# Mutating a minibinder against a GPW/gp25 family protein

The target was a GPW/gp25 family protein from Bacillota.

Target sequence: MIDYQEVTIQNINFSAIGAQEIYENLRILYTTPEGSIPFDREFGINMAFLDQPTQIAQGRLIVEYTEKTKRFEPRAVVQEVLFDQDEQTGHLQPKVVIAIDLE

Starting binder sequence: GRIEIPIPKEDMKPLEEQSPKQNGRIIAYLLPKKIKEKSMSKEEMIESTKEWINILKKQREKKKNNKQWVKEAEELIKQLEKILKKVKAAQ

Predicted structure:
Amino acid sequence: MIDYQEVTIQNINFSAIGAQEIYENLRILYTTPEGSIPFDREFGINMAFLDQPTQIAQGRLIVEYTEKTKRFEPRAVVQEVLFDQDEQTGHLQPKVVIAIDLE
Amino acid sequence: GRIEIPIPKEDMKPLEEQSPKQNGRIIAYLLPKKIKEKSMSKEEMIESTKEWINILKKQREKKKNNKQWVKEAEELIKQLEKILKKVKAAQ
Repeated sequence: MIDYQEVTIQNINFSAIGAQEIYENLRILYTTPEGSIPFDREFGINMAFLDQPTQIAQGRLIVEYTEKTKRFEPRAVVQEVLFDQDEQTGHLQPKVVIAIDLE
Repeated sequence: GRIEIPIPKEDMKPLEEQSPKQNGRIIAYLLPKKIKEKSMSKEEMIESTKEWINILKKQREKKKNNKQWVKEAEELIKQLEKILKKVKAAQ
């Protein structure tokens, strides 16, 4: 039996609580490339979908954000995913709309 | 509450380009969840912890002239090395 009771990372300030904590977790989740993270290679967003501007790629991203949110931050629910055009680059920029249920 | 989270493409960075502080947040989030789930063997935990240490060492070297960057990376490396020893010693 492995006892990890005191295995923590210290001296890193996670001052966020409640909704801010959830926001920070989601921001990290949504900006991390899937496949790169030790401890959980499924953490993050599949980068292959972000480089495809087609409506098929957008549909895959909606599913990706929804499923990853359910797995990694279940206190949040994805309501919709919007795609805005970046005025400087012309690339589509996702915007994830979430609802947080805090009681 | 309803929150909108924009995801600019420039914020999607390879792990080696993310800050040590952001990597610390990822580790602090994932490690307790993996321990609670009992989803990793001792060997998997050792290997993943070693891999994180290597990533942080690369980040430290990438911006070795940035004192705060180096300090944050070294602190995480030190803590991860303590974790590695605890995992190796665990029954």

Every structure and every effect on binding described here was predicted by computation, not measured.

## 1. I3Y

Ile3, on the binder's N-terminal strand, lay against target Tyr23, Ile98 and Ile100 and paired its backbone with Ile98. The I3Y mutant outperformed the starting design in silico and became the best design so far. Tyrosine kept those contacts and also reached target Ala19, so the larger ring probably covered more of this hydrophobic patch.

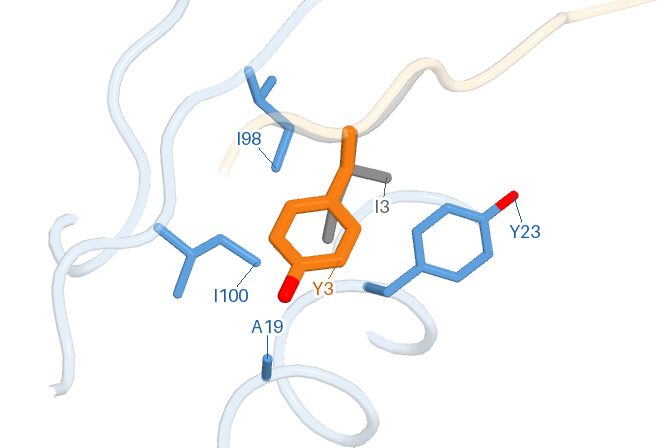
I3Y beside target Ala19, Tyr23, Ile98 and Ile100, with the old side chain gray, the new one orange and target residues blue. Only one of the repeated predictions is pictured each time, with dashes for its possible hydrogen bonds; a bond that most other predictions lack is treated as absent in the text.

## 2. R2E+I5L

Binder Arg2 formed a salt bridge with target Glu80 and touched Val97, while Ile5 paired with target Val96 and contacted Tyr23, Leu26, Tyr30 and Ile98. With R2E+I5L, predicted affinity decreased sharply. No reliable binding mode emerged. Repulsion from Glu80 or the loss of a strand-favoring β-branched residue could each have contributed.

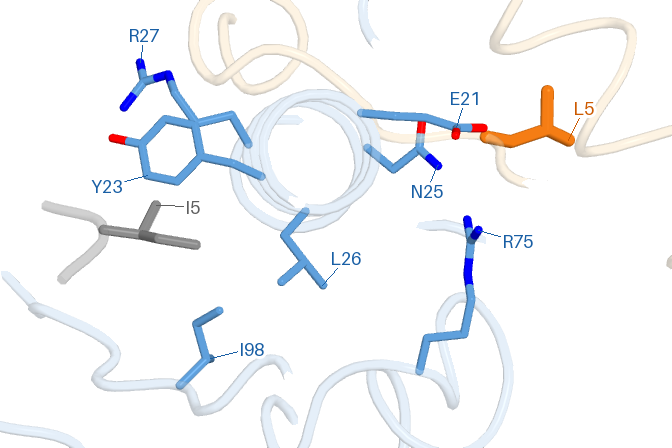
I5L superposed on the earlier pose, with target Tyr23, Leu26, Arg27 and Ile98.

## 3. E4W+I7Y+K9A

Binder Glu4 made a salt bridge to target Lys95, Ile7 met target Tyr30, Tyr65 and the Pro94 backbone, and Lys9 grazed target His91. The triple mutant underperformed badly in silico and could not be placed with confidence. Losing the salt bridge or crowding the strand with aromatic rings might explain this.

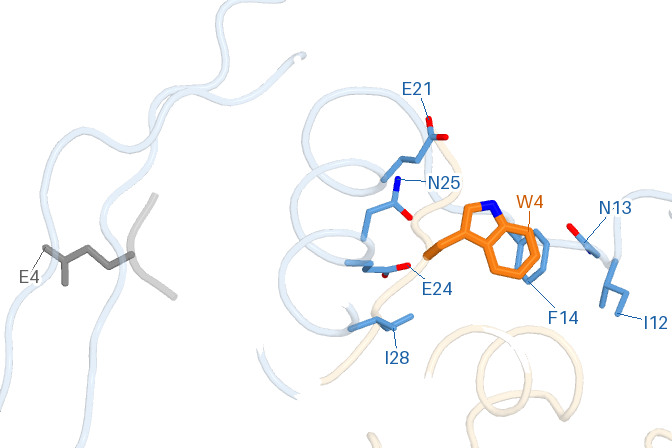
E4W overlaid on the earlier pose, with target Ile12, Phe14, Glu24 and Ile28.

## 4. A28K

Ala28, in the binder's first helix, rested on target Phe14. A28K left predicted affinity essentially unchanged and was not kept. Lysine touched the same ring and found no charged partner, which suggested that the position had spare room but little to gain from a charge.

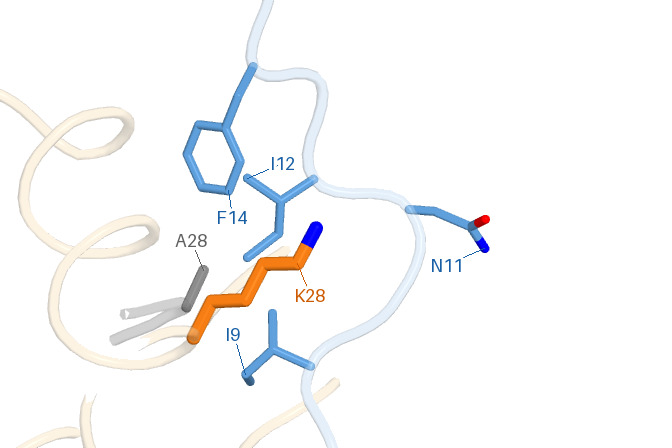
A28K with target Ile9, Asn11, Ile12 and Phe14.

## 5. Q18E+R25L+Q91M

Binder Gln18 hydrogen-bonded to target Thr32, and Gln91 brushed the target's N-terminus. Binder Arg25 lay on target Phe14 and Ile28, with a salt bridge to Glu24 and a hydrogen bond to Asn25. Mutating all three decreased predicted affinity. Leu25 made only nonpolar contacts, with target Ile12 and Ile28, Glu18 had no stable partner, and Met91 stayed peripheral. Binder Asp11 also lost its bridge to target Arg27. The missing polar interactions were the likely cost.

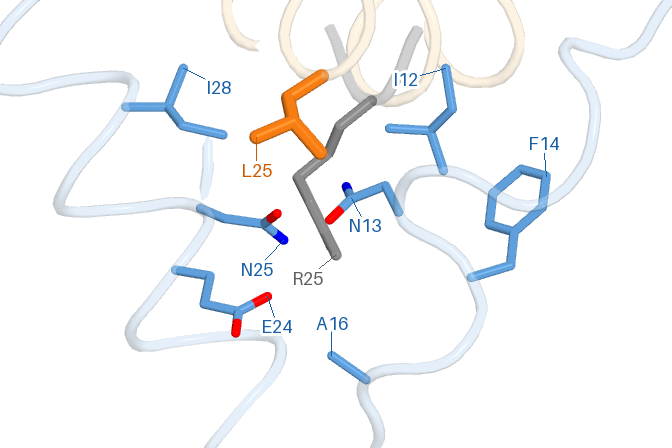
R25L with target Ile12, Phe14, Glu24, Asn25 and Ile28.

## 6. I5V+M12I+Y29L

Binder Ile5 sat among target Tyr23, Leu26, Tyr30 and Ile98, Met12 touched target Thr31 and Met47, and Tyr29 leaned on target Phe72 and hydrogen-bonded to its backbone. Predicted affinity increased with I5V+M12I+Y29L, and all three mutations were carried forward.

Val5 kept the strand pairing and traded target Leu26 for Arg27, Ile12 added target Pro33, and Leu29 settled against target Asn25 and Phe43. A better nonpolar fit may have outweighed losses elsewhere, including the bridge from binder Arg25 to target Glu24, though no single mutation could be credited.

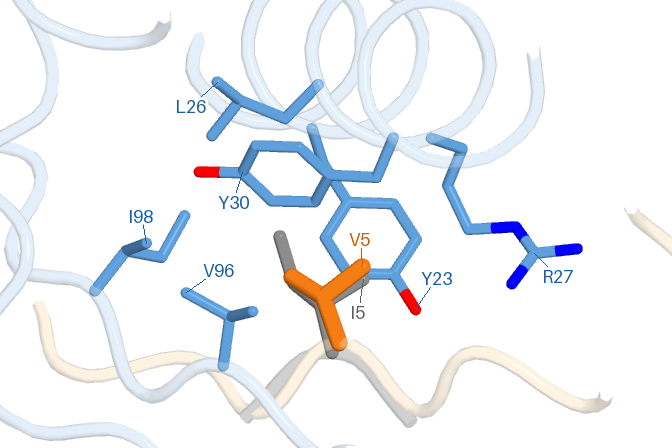
I5V with target Tyr23, Leu26, Arg27, Tyr30, Val96 and Ile98.

## 7. I12N+I26F

Binder Ile12 contacted target Thr31, Pro33 and Met47, and Ile26 nestled among target Ile28, Ile37 and Phe43. This mutant underperformed the best design so far by a wide margin in silico, with no dependable pose. Asparagine probably suited the largely nonpolar patch poorly, and phenylalanine may not have fitted the isoleucine's niche.

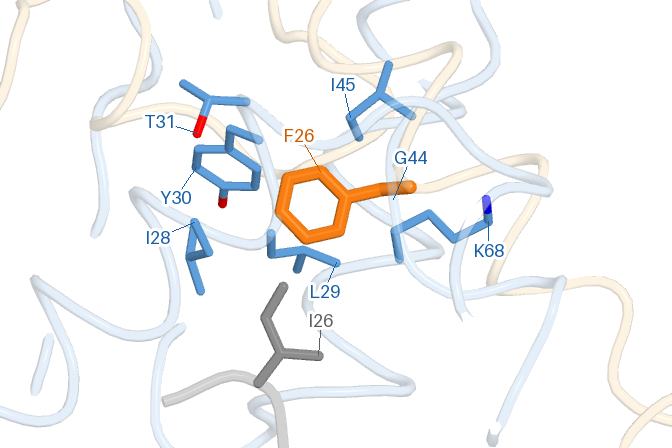
I26F superposed on the earlier pose, with target Ile28, Leu29, Tyr30 and Ile45.

## 8. L31V+S48M+L76S

Binder Leu31 and Ser48 both touched target Phe39, and the serine also contacted Pro38 and hydrogen-bonded to its backbone. Binder Leu76 had no consistent target partner. Predicted affinity decreased steeply for the triple mutant, and its placement was uncertain. Methionine may have crowded the target loop, or Ser76 may have weakened the binder's own helical packing.

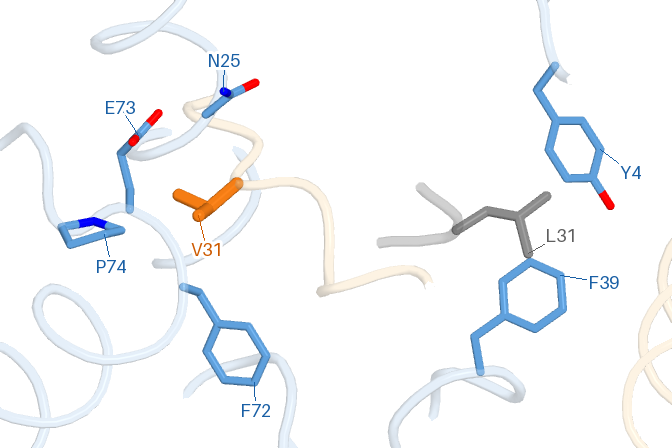
L31V overlaid on the earlier pose, with target Tyr4, Asn25, Phe39 and Phe72.

## 9. S48A

S48A removed the binder hydroxyl that bonded to the backbone of target Pro38. The mutant performed about the same in silico, and serine stayed. Alanine still touched target Pro38 and Phe39, implying that small size mattered more here than the hydrogen bond.

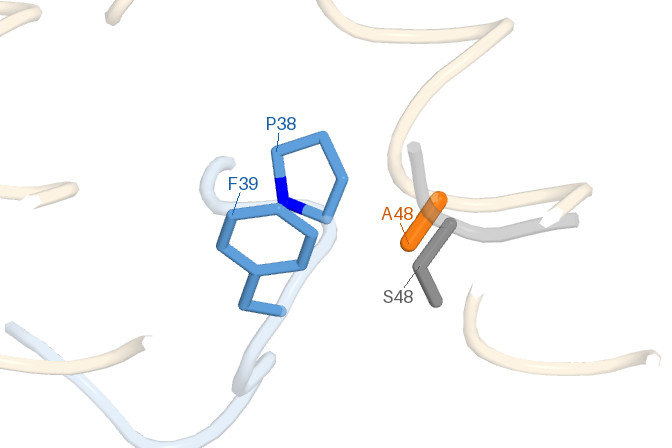
S48A with target Pro38 and Phe39.

## 10. V5W+I26Y+L76N

Binder Val5 was surrounded by target Tyr23, Arg27, Tyr30 and Ile98, and Ile26 by target Ile28, Ile37 and Phe43, whereas Leu76 made no lasting contact. The three mutations brought a large decrease in predicted affinity and left no trustworthy complex. Large rings at two sites that had held compact side chains made crowding a plausible cause.

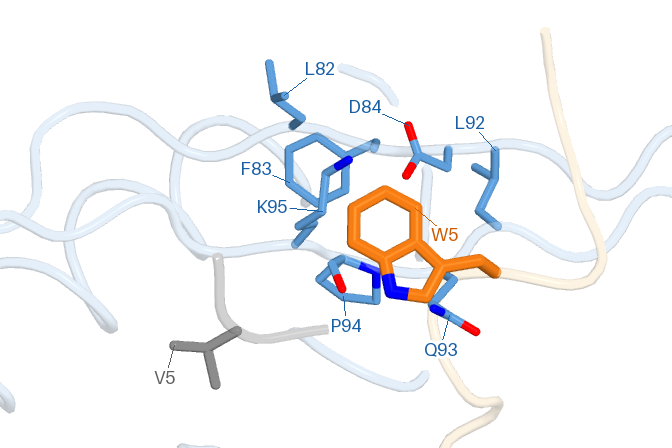
V5W superposed on the earlier pose, with target Leu82, Phe83, Leu92 and Pro94.

## 11. V5W+L29N

Here V5W, beside target Tyr23 and Tyr30, came with L29N, which replaced the leucine lying on target Asn25 and Phe43. The mutant underperformed severely in silico, and its binding mode was unresolved. The recurrence cast suspicion on Trp5, although losing the leucine's nonpolar contact could also have hurt.

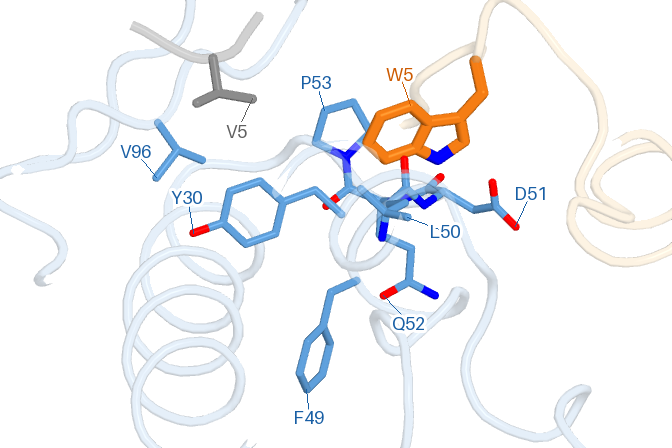
V5W overlaid on the earlier pose, with target Tyr30, Phe49, Leu50 and Val96.

## 12. Y3F+R25K

Binder Tyr3 now touched target Ala19, Ile98 and Ile100. Binder Arg25 bridged to target Glu21, hydrogen-bonded to Asn25 and lay along Glu24 and Ile28. Y3F+R25K decreased predicted affinity. Phe3 left Ala19 for target Tyr23 and Leu26, while Lys25 bridged to Glu24 and lost the Asn25 bond. Other contacts came and went, with binder Gln18 releasing target Thr32. Either tyrosine's extra reach or arginine's ability to bond several partners may have mattered.

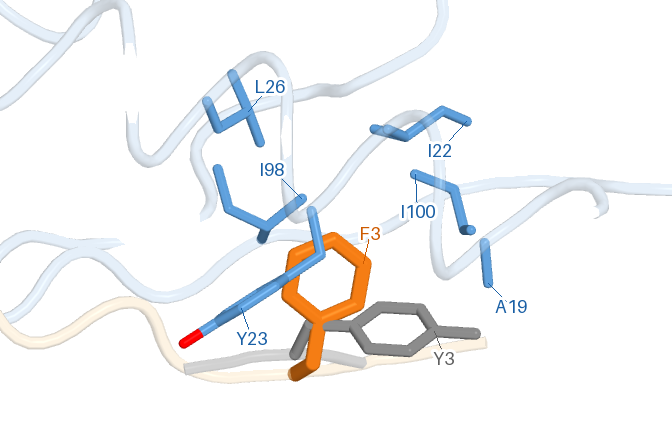
Y3F with target Ala19, Tyr23, Leu26, Ile98 and Ile100.

## 13. E4D

Binder Glu4 lay against target Lys95 in a salt bridge, and E4D shortened it by one methylene. Predicted affinity decreased drastically, and no convincing pose remained. Charge alone was evidently insufficient: aspartate may have fallen short of the lysine, and it is also generally less favorable in a β-strand.

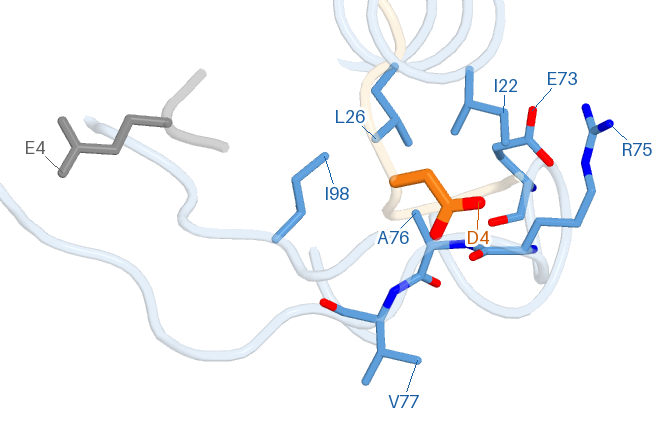
E4D superposed on the earlier pose, with target Ile22, Leu26, Arg75 and Ile98.

## 14. G1S+G24L

Binder Gly1 paired with the backbone of target Ile100, and Gly24 only skimmed target Ile12. G1S+G24L outperformed the best design so far in silico and replaced it. Ser1 kept the backbone bond, and Leu24 made fuller contact with target Ile12. Binder Lys34, Trp52 and Ile55 gained interactions with target Pro38 or Phe39, although some neighboring contacts lapsed. Leucine plausibly added buried surface and steadied the helix, but neither mutation was tested alone.

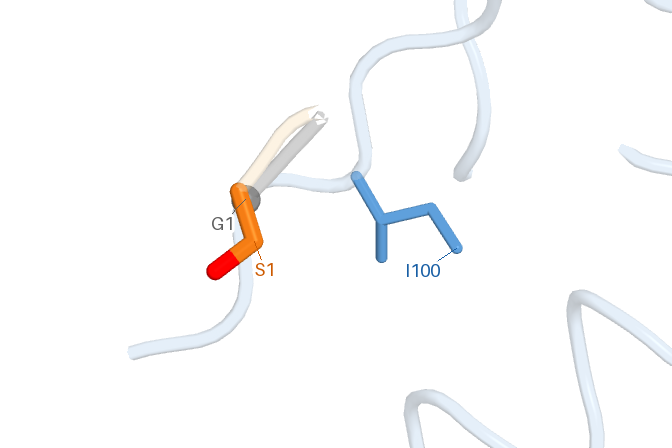
G1S with target Ile100.

## 15. P32V+S48T

Binder Pro32 had no persistent target contact, while Ser48 sat against target Pro38 and Phe39. Together, P32V+S48T greatly decreased predicted affinity. Val32 reached target Phe14, Thr48 lost Pro38, and binder Ile27 and Leu30 came away from Phe39 as Lys33 met target Arg71 and Phe72. Removing the proline may have reshaped the first helix, or threonine's methyl may have crowded the target loop.

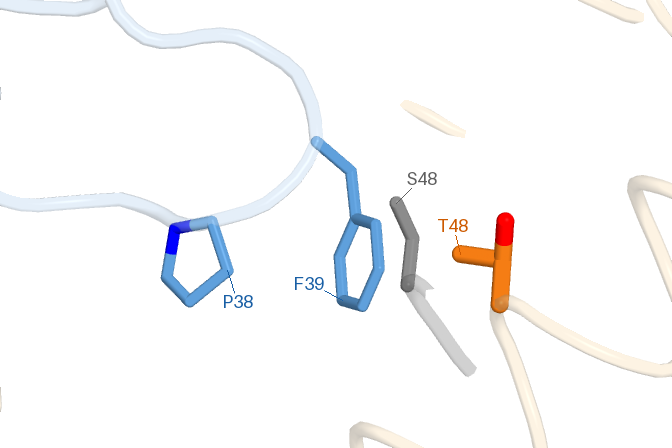
S48T with target Pro38 and Phe39.

## 16. S48A

S48A was tried again in the new background, where the serine still touched target Pro38 and Phe39. Predicted affinity held about level, and the mutation was not adopted. Alanine preserved both contacts, though binder Gln79 slipped off target Ile9. The hydroxyl again seemed dispensable.

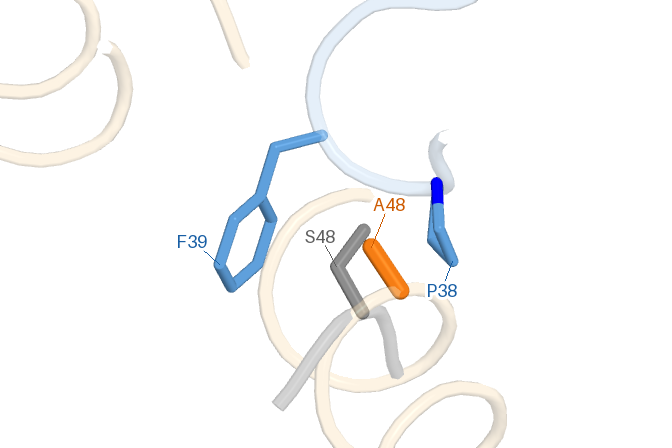
S48A beside target Pro38 and Phe39.

## 17. D11S+L29H

Binder Asp11 formed a salt bridge with target Arg27, and Leu29 contacted target Asn25 and Phe43. The double mutant underperformed in silico. Ser11 scarcely reached Arg27, and His29 gave up Phe43 while hydrogen-bonding to target Asn25 and the Phe72 backbone. Binder Arg25 also lost its bridge to target Glu21. The new hydrogen bonds apparently did not repay these losses.

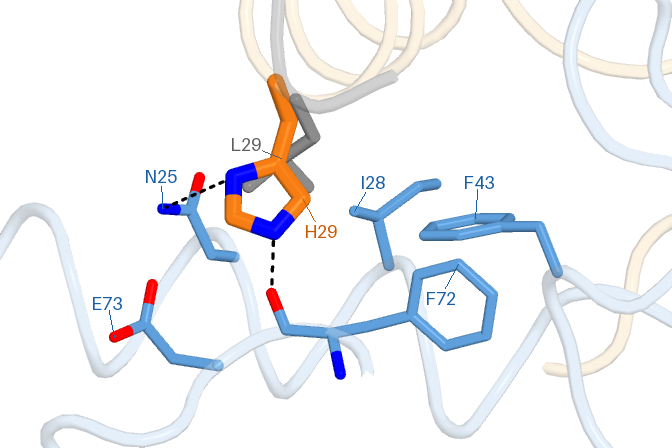
L29H with target Asn25, Ile28, Phe43 and Phe72.

## 18. I26L+M45L+T49E

Binder Ile26 fitted among target Ile28, Ile37 and Phe43, while binder Met45 and, marginally, Thr49 touched target Phe39. This mutant underperformed heavily in silico. Leu26 lost Ile37, and although Leu45 and Glu49 both met Phe39, binder Leu30 parted from target Phe39 and Asp40. Altered branching at position 26, or a carboxylate pressed against an aromatic ring, could have been responsible.

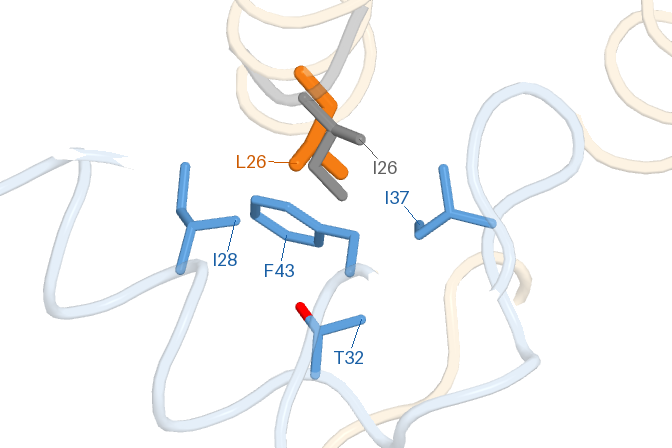
I26L with target Ile28, Thr32, Ile37 and Phe43.

## 19. P14Y+L76W

Binder Pro14 and Leu76 made glancing contacts with target Pro33 and Ile9, respectively. A large decrease in predicted affinity followed P14Y+L76W. Tyr14 lay on Pro33, but Trp76 found no steady target partner. Binder Ile27 and Gln79 lost Ile9, and Gln79 also lost its bond to the backbone of target Gln10. The tryptophan may have disturbed the helices that presented those residues.

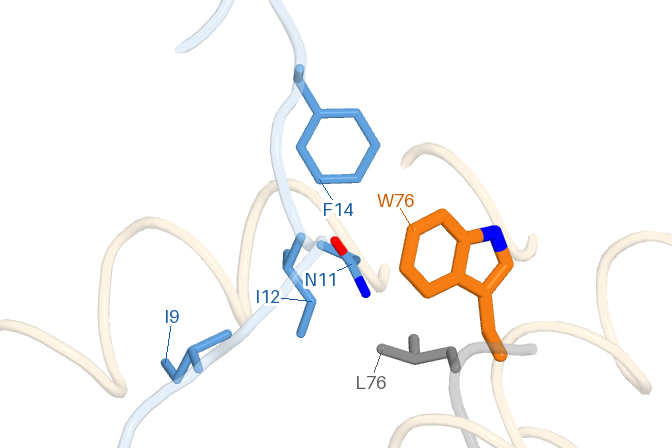
L76W with target Ile9, Asn11, Ile12 and Phe14.

## The final design and what the predictions favor

The best design overall was mutant 14, which carried G1S+Y3-containing strand changes together with the loop and helix mutations; in full, G1S+I3Y+I5V+M12I+G24L+Y29L. It far outperformed the starting design in silico, and its interface was predicted with confidence.

Final binder sequence: SRYEVPIPKEDIKPLEEQSPKQNLRIIALLLPKKIKEKSMSKEEMIESTKEWINILKKQREKKKNNKQWVKEAEELIKQLEKILKKVKAAQ

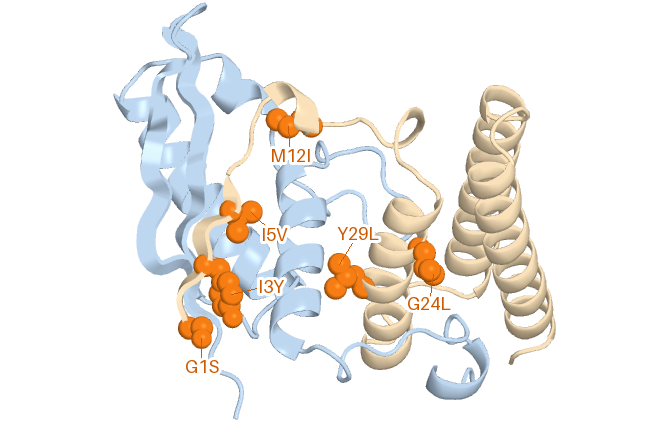
The final complex, with the target pale blue, the binder pale orange and side chains that differ from the start as orange spheres.

The predictions favor a binder whose first seven residues pair with the target backbone from Pro94 to Ile100. Along that stretch they favor tyrosine at position 3, glutamate at 4 facing target Lys95, and a compact β-branched residue at 5. Only the preferences at 3 and 4 were isolated by single mutations.

In the following loop and helix, the combined mutants point to aliphatic side chains: Ile12 against target Pro33 and Met47, Leu24 on target Ile12, and Ile26 and Leu29 around target Phe43. They also support keeping binder Asp11, Gln18 and Arg25 as partners for target Arg27, Thr32 and Glu21. The target's Pro38–Phe39 loop is enclosed by binder residues including Leu30, Leu31, Met45 and Trp52, with serine or alanine serving equally at 48. Binder Gln79 and Ile83 cover target Ile9.

The clearest thing to avoid is aspartate at binder position 4. With less certainty, because these mutations came in groups, the predictions also disfavor tryptophan at 5 or 76, replacing Ile26 or Pro32, enlarging residue 48, and giving up the salt bridges around the hydrophobic contacts.